How can a small protein grip a surface where backbone groups that need hydrogen bonds lie beside greasy and aromatic side chains? That is the problem posed by this site on a putative L,D-transpeptidase, ErfK/SrfK, from Alphaproteobacteria. All structures and outcomes here are predictions, with no measurements behind them.

Target sequence: MTFLTRRAAVLTSLAAATLPNLTFAHAYALPDRFLPQLVNTYRTDWVPGSVHVVPDDFFLYFMLEDGMAIRYGVGVGREGLYEAGSFNVARKAEWPRWRPTNAMIRREPEKYARFADGVPGGPGNPLGARALYLYDDDGRDTYLRIHGTNEPRTIGFAVSNGCARLTNDHVSDLYDRVQIGARVHLYPKTASS

Starting binder: VDFEKLERLAKKYGAKIWLEPPPFLGDGKEYYNFTMPLDAKPEDVKIVLRYFDELNEPLQRQQ

The two are predicted to dock like this:
Amino acid sequence: MTFLTRRAAVLTSLAAATLPNLTFAHAYALPDRFLPQLVNTYRTDWVPGSVHVVPDDFFLYFMLEDGMAIRYGVGVGREGLYEAGSFNVARKAEWPRWRPTNAMIRREPEKYARFADGVPGGPGNPLGARALYLYDDDGRDTYLRIHGTNEPRTIGFAVSNGCARLTNDHVSDLYDRVQIGARVHLYPKTASS
Amino acid sequence: VDFEKLERLAKKYGAKIWLEPPPFLGDGKEYYNFTMPLDAKPEDVKIVLRYFDELNEPLQRQQ
Repeated sequence: MTFLTRRAAVLTSLAAATLPNLTFAHAYALPDRFLPQLVNTYRTDWVPGSVHVVPDDFFLYFMLEDGMAIRYGVGVGREGLYEAGSFNVARKAEWPRWRPTNAMIRREPEKYARFADGVPGGPGNPLGARALYLYDDDGRDTYLRIHGTNEPRTIGFAVSNGCARLTNDHVSDLYDRVQIGARVHLYPKTASS
Repeated sequence: VDFEKLERLAKKYGAKIWLEPPPFLGDGKEYYNFTMPLDAKPEDVKIVLRYFDELNEPLQRQQ
């Protein structure tokens, strides 16, 4: 039993993910590749404690020692809502309050204007169970967030309004590991992807 | 590559093993790689990591 190809591990996970809808009519299981796993990144230049988001692969890496990382499956923002760059975690919140940005309200008022006064933390909140708040080197809030979701079907897709989302269970694990001041690197998407 | 040894390693440490030239690594090189369960013991992770460093050394010298 060997896993000498990338596709073998992925295909096994996808087959398992599609069968739950036939056996558990009300449950969705993430593909195995999106479950948190220890992986060797071979990036010893990726500093322990830092976070690296590779949007083309739909993975987030929390760096450990010796190039090892915990790899999480993510959903990323759709075109125009994901911004590449280097940031730091200036704030963390459990069950965060959420308000759409003024730009989101202007762009889609029928969708977001009703939330202009904010949404309390809880099940209906698009930030889910946890949020990590990304600031730039000048100490300014970028409005970029790494956050939870109760919509696990969006993991592995570029359809969200945030920069990166994880399931609530996975973001809670990441949240407990990430310290205030941690560096976060959001890598560029390739063109037309 | 000794596939029987790789299979024994995978079973003993719960590792999944593949060969990947993954663009997400950023250096463009191919590696024999692995994943392990999140709850793997740190000493077991170090053993597997060292084995893969040795496995990859000849591959990296030729790329």

Each round alters the parent sequence, the best design so far, and substitutions are kept only where stated.

What comes of changing threonine 35 to leucine, in the binder's second strand? The threonine hydrogen-bonds to target Gln37 and touches Val39. The variant scores far below the parent and cannot be placed reliably, perhaps because leucine's side chain cannot make that bond.

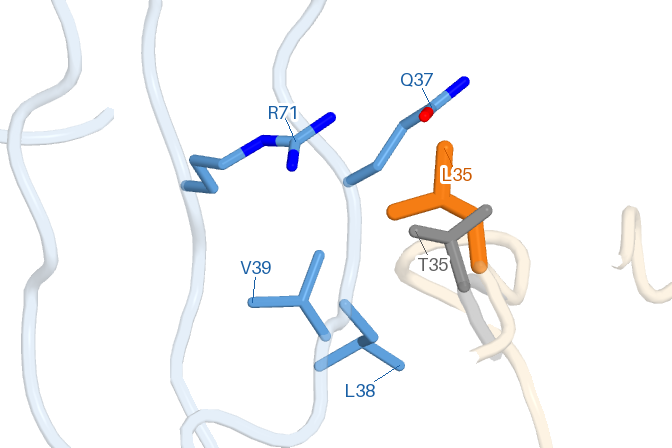
Threonine 35 (gray, old) to leucine (orange, new), with target Gln37 and Val39 in blue. The close-ups each come from a single predicted structure, whose polar contacts are dashed; only those that persist from model to model count as bonds in the text.

What about phenylalanine 3 to tyrosine with tyrosine 32 to isoleucine? The first-helix phenylalanine touches target Leu4, while the strand tyrosine's backbone bonds to target Tyr42. Predicted binding is reduced. The pose is uncertain, so contacts cannot explain why.

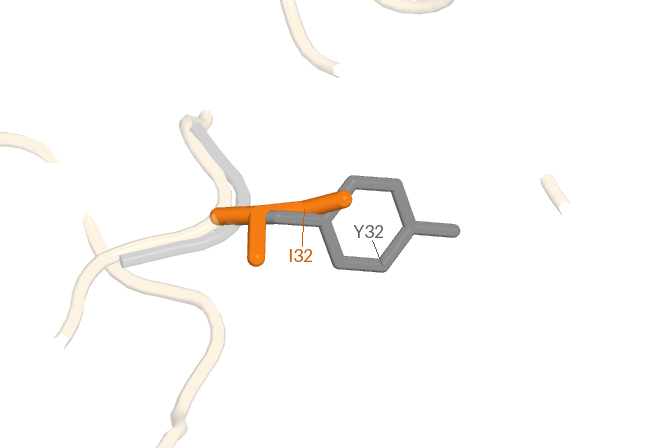
Tyrosine 32 to isoleucine in close-up.

How does asparagine 33 to arginine fare? This strand residue bonds to the backbone of target Asn40 and rests against Tyr42. Predicted binding is improved, and the substitution is kept. Arginine retains the bond, and the backbones of binder Tyr32 and Phe34 gain bonds to Asn40, suggesting a better-seated strand.

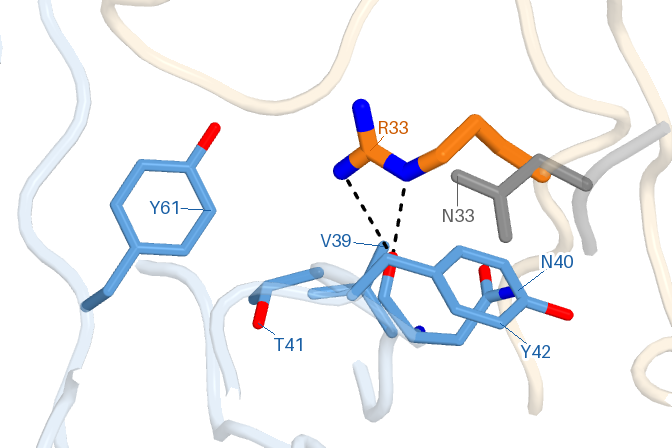
Asparagine 33 to arginine, beside target Asn40 and Tyr42.

What follows from phenylalanine 24 to tyrosine with glycine 26 to proline? In this loop, phenylalanine touches target Val54 and Tyr187, while glycine has no lasting partner. The pair scores far above the parent, and both are kept. Tyrosine adds contacts with target Pro188 and Thr190, bonding to the former's backbone. Proline may stiffen the loop, but the two contributions cannot be separated.

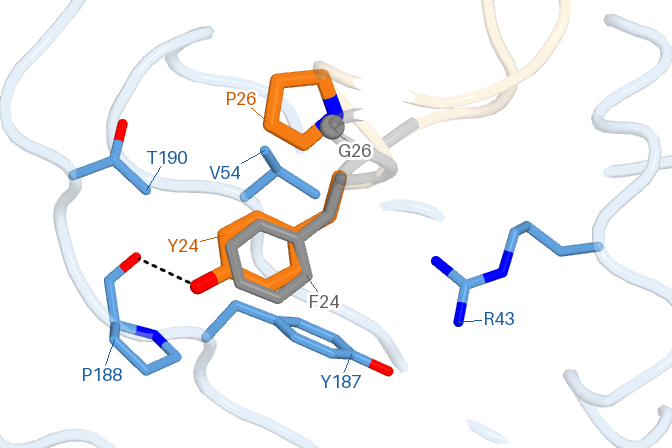
Phenylalanine 24 to tyrosine and glycine 26 to proline, with target Val54, Tyr187 and Pro188.

And proline 23 to serine? This loop proline lies against target Thr41, Trp46 and Tyr61, its backbone bonding to Arg43. Predicted binding is much weaker. The binder shifts and serine bonds to target Asp57, apparently a poor trade for proline's fit and rigidity.

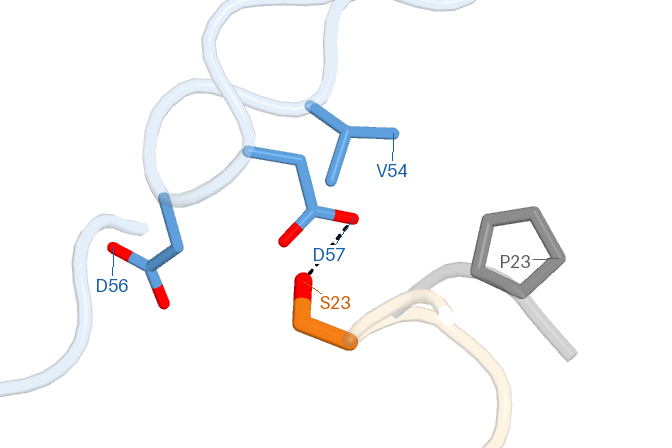
Proline 23 to serine near target Asp57, with the old binder overlaid on the new pose.

What about proline 23 to isoleucine with tyrosine 32 to threonine? The proline sits as before, and the tyrosine's backbone now bonds to target Asn40. The predicted effect is strongly negative. Isoleucine still reaches target Trp46 and Tyr61, and threonine adds a bond to Arg7, but the pose moves and binder Tyr24 loses contacts. Greasiness alone may not replace proline's shape.

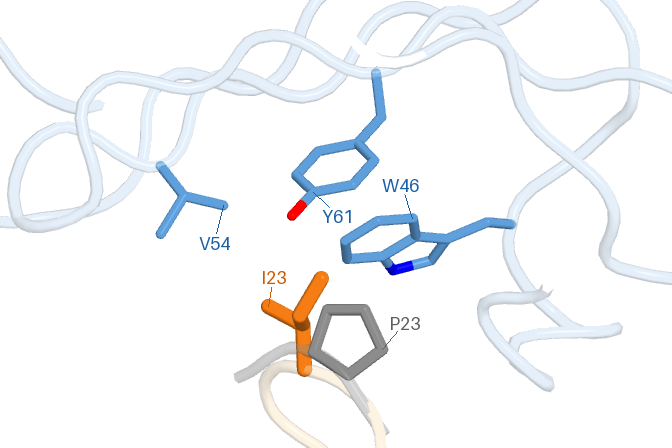
Proline 23 to isoleucine near target Trp46 and Tyr61, with the old binder overlaid on the new pose.

How do leucine 6 to phenylalanine and tyrosine 31 to phenylalanine fare? The helix leucine touches target Phe3, and the strand tyrosine target Tyr42. The variant is inferior by the score. Position 31 keeps its partner, position 6 loses its own, and binder Tyr24 loses its bond to target Pro188. Either substitution could be responsible.

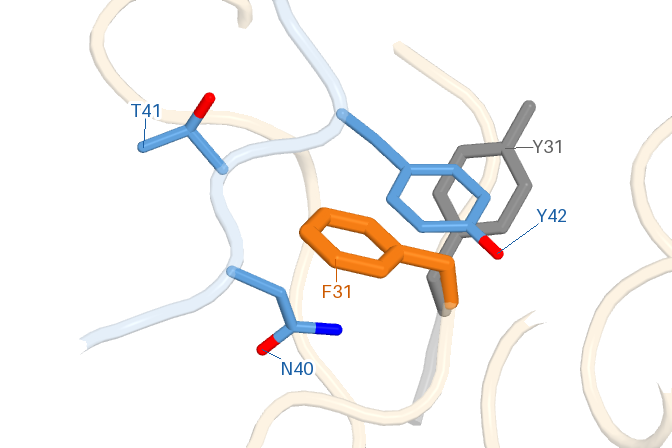
Tyrosine 31 to phenylalanine, with target Asn40 and Tyr42.

In the second helix, what do valine 45 to tyrosine and leucine 49 to isoleucine do? Valine grazes target Leu38 and Met68, and leucine rests on Met68. Predicted binding is greatly reduced. The new residues touch Leu38 and Met68 respectively, but binder Leu38 and Tyr24 lose contacts, possibly because the altered shapes disturb the fit.

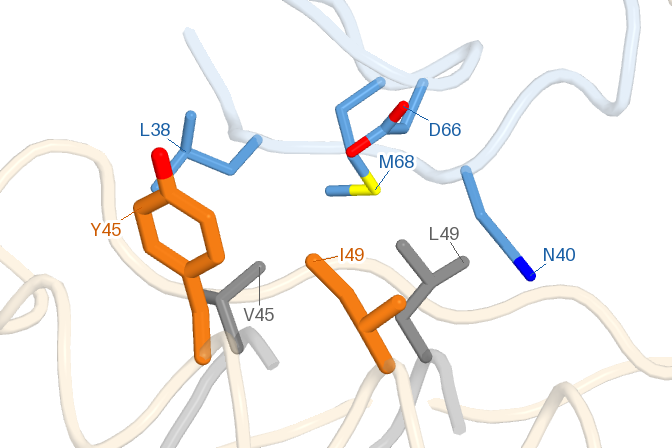
Valine 45 to tyrosine and leucine 49 to isoleucine, with target Leu38 and Met68.

What about valine 45 to arginine alone, at that same light contact? It scores below the parent. Arginine reaches target Leu38, as tyrosine does, so both rounds hint that a compact side chain suits this spot.

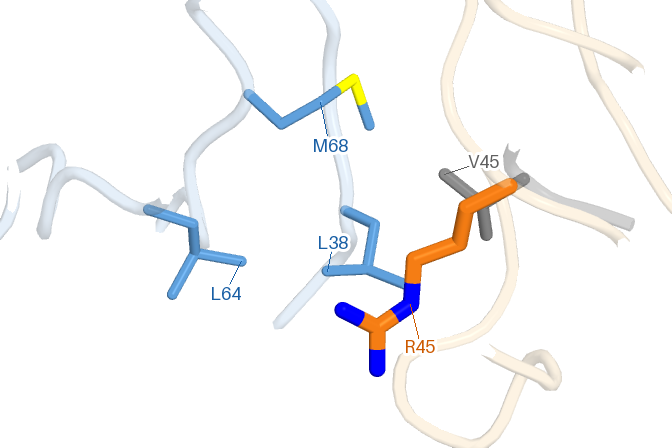
Valine 45 to arginine, with target Leu38 and Met68.

What happens with tyrosine 31 to phenylalanine and, in the second helix, aspartate 53 to asparagine? Both meet target Tyr42, by packing and by a hydrogen bond respectively. Predicted binding is essentially unchanged. Both interactions survive, suggesting that neither the hydroxyl nor the charge is essential.

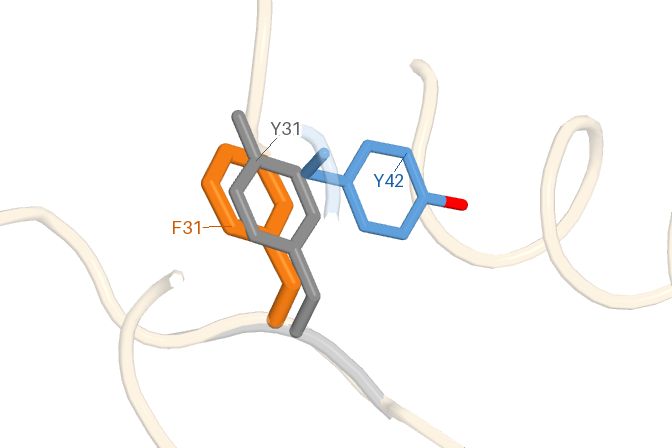
Tyrosine 31 to phenylalanine, beside target Tyr42.

How about tyrosine 31 to arginine with leucine 49 to arginine? The old residues touch target Tyr42 and Met68 respectively. The variant scores about level with the parent. Binder Arg31 still meets Tyr42, while Arg49 trades Met68 for a bond to the backbone of target Asp66. Gains and losses may cancel.

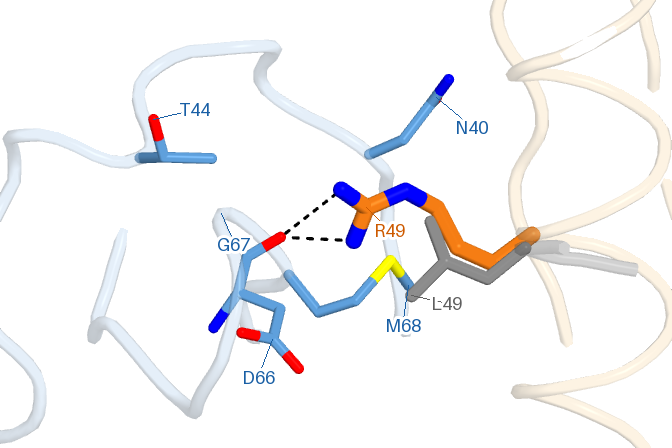
Leucine 49 to arginine, with target Asp66 and Met68.

What results from proline 22 to tryptophan with phenylalanine 34 to histidine? The loop proline touches target Tyr42 and Arg43; the strand phenylalanine pairs backbones with target Asn40 and lies against Met68. Predicted binding is far weaker, and no dependable pose emerges. Added bulk in the loop or polarity beside Met68 could be the cause.

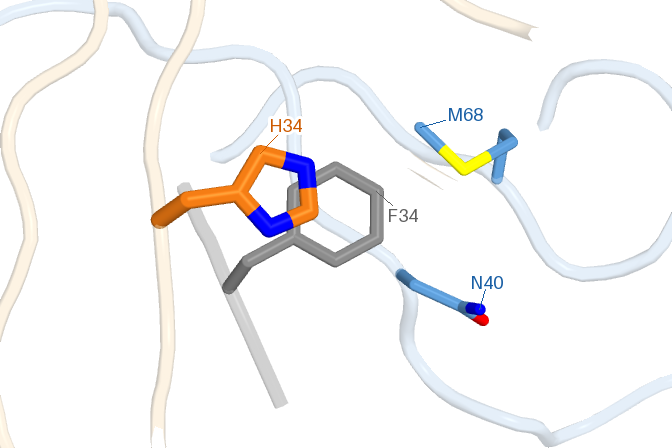
Phenylalanine 34 to histidine, with target Asn40 and Met68.

And phenylalanine 34 to aspartate with alanine 40 to leucine? The phenylalanine has those same partners, and the loop alanine just brushes target Leu38. This pair scores far below the parent, and its placement is unreliable. Both replacements at 34 put a polar group by a greasy methionine, a plausible cost, though neither is tested alone.

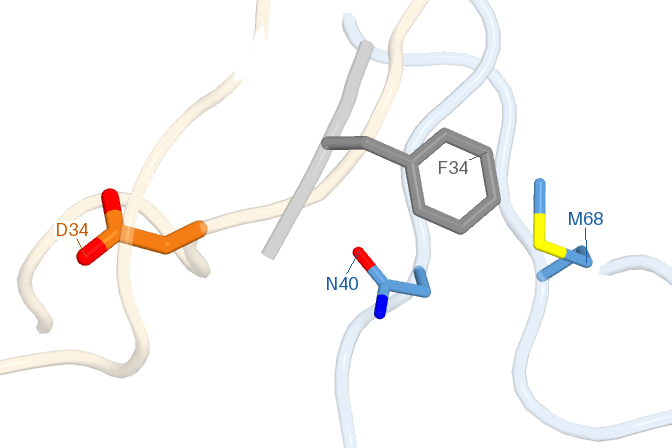
Phenylalanine 34 to aspartate, overlaid on the earlier pose, with target Asn40 and Met68.

What do tyrosine 31 to arginine and proline 58 to valine do together? The tyrosine touches target Tyr42, while the second-helix proline has no steady partner. The predicted effect is positive, and both enter the parent sequence. Arginine keeps the Tyr42 contact, and binder Tyr24 gains a bond to the backbone of target Thr41. That also happens in the earlier, neutral Arg31 round, so valine may help by easing helix strain, though it is not tested separately.

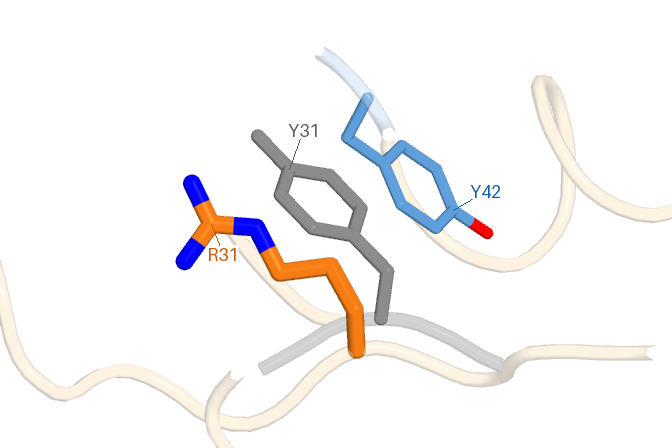
Tyrosine 31 to arginine, beside target Tyr42.

What comes of returning arginine 33 to asparagine, along with aspartate 53 to asparagine? Arginine bonds to the backbone of target Asn40, and aspartate now only skims target Tyr42. Predicted binding is weaker. Both asparagines make only glancing contact, and binder Tyr32 and Phe34 lose the Asn40 bonds that arrive with arginine, supporting its role in seating the strand.

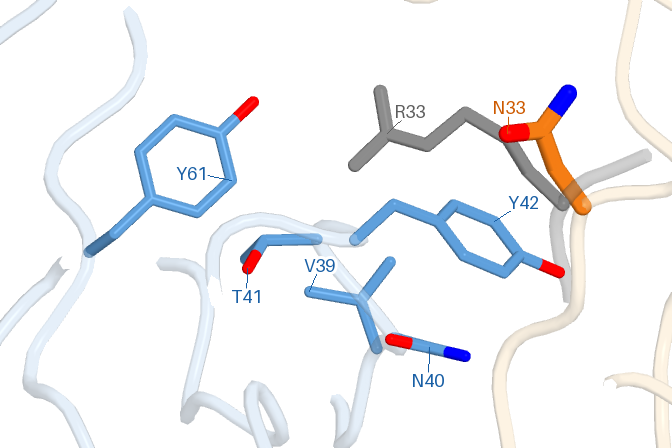
Arginine 33 to asparagine, with target Asn40 and Tyr42.

How do proline 23 to histidine and threonine 35 to glutamine fare? Proline now touches target Asp57, and threonine still meets target Gln37 and Val39. The pair is far inferior by the score. Histidine bonds to Asp57 and glutamine to target Arg71, but the Gln37 bond and Val39 contact vanish. The new bonds seemingly cannot replace the original fit.

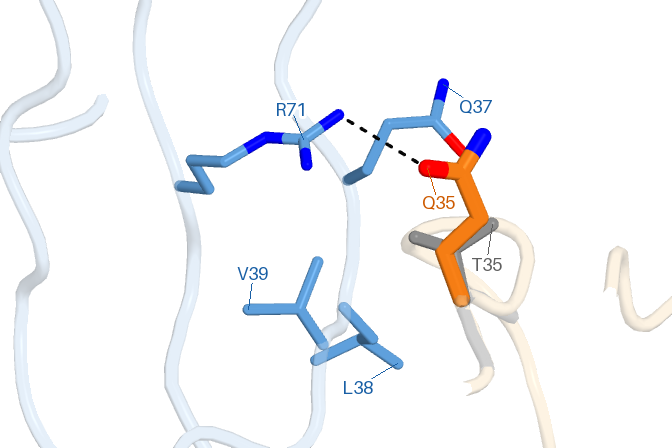
Threonine 35 to glutamine near target Gln37, Val39 and Arg71, with the old binder overlaid on the new pose.

What about leucine 38 to arginine with leucine 49 to tyrosine? The first, in a loop, touches target Ile70, and the second target Met68. Predicted binding is sharply reduced. Arginine forms a salt bridge with target Asp173 but also approaches Arg177. Tyrosine bonds to the backbone of target Asp66, while binder Val45 loses Met68. Charge repulsion or crowding may outweigh the gains.

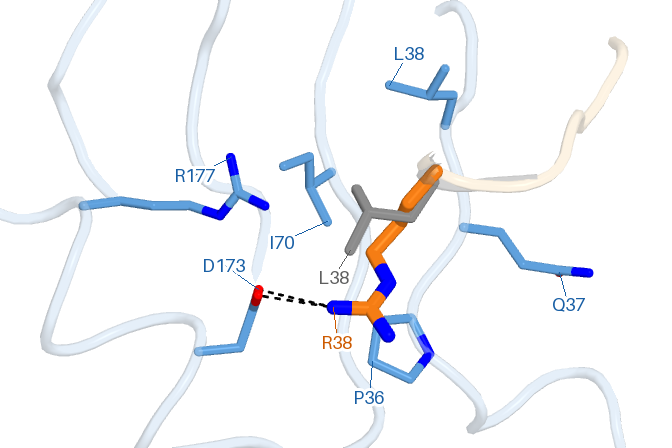
Leucine 38 to arginine near target Ile70, Asp173 and Arg177, with the old binder overlaid on the new pose.

The best design carries Tyr24, Pro26, Arg31, Arg33 and Val58. It scores far above the start and has a confidently predicted interface.

Its sequence: VDFEKLERLAKKYGAKIWLEPPPYLPDGKERYRFTMPLDAKPEDVKIVLRYFDELNEVLQRQQ

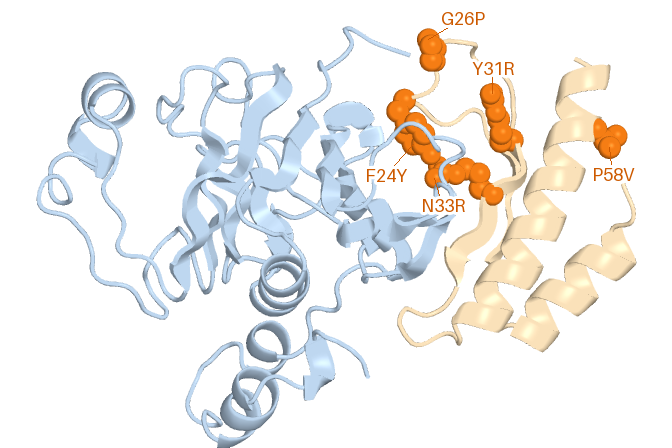
The whole complex, with the target pale blue, the binder pale orange and the substituted side chains as orange spheres.

The predictions favor a binder strand, positions 32 to 36, whose backbone hydrogen-bonds along target Leu38 to Tyr42. On it they prefer arginine at 33, nonpolar phenylalanine at 34 against target Met68, and small, hydrogen-bonding threonine at 35 beside target Gln37. In the binder's loop they favor proline at 23, and tyrosine at 24 among target Trp46, Val54, Tyr61 and Tyr187, accompanied by proline at 26.

Modest aliphatic side chains at binder positions 38, 45 and 49 cover target Ile70 and Met68, although arginine at 49 is tolerated in one pairing. Position 31 can meet target Tyr42 with a ring or an arginine, the latter favored alongside valine at 58. The predictions discourage replacing binder Pro23 or Thr35, polar residues at 34, bulk at 45, and positive charge near target Arg177, though some of these cautions rest on paired substitutions.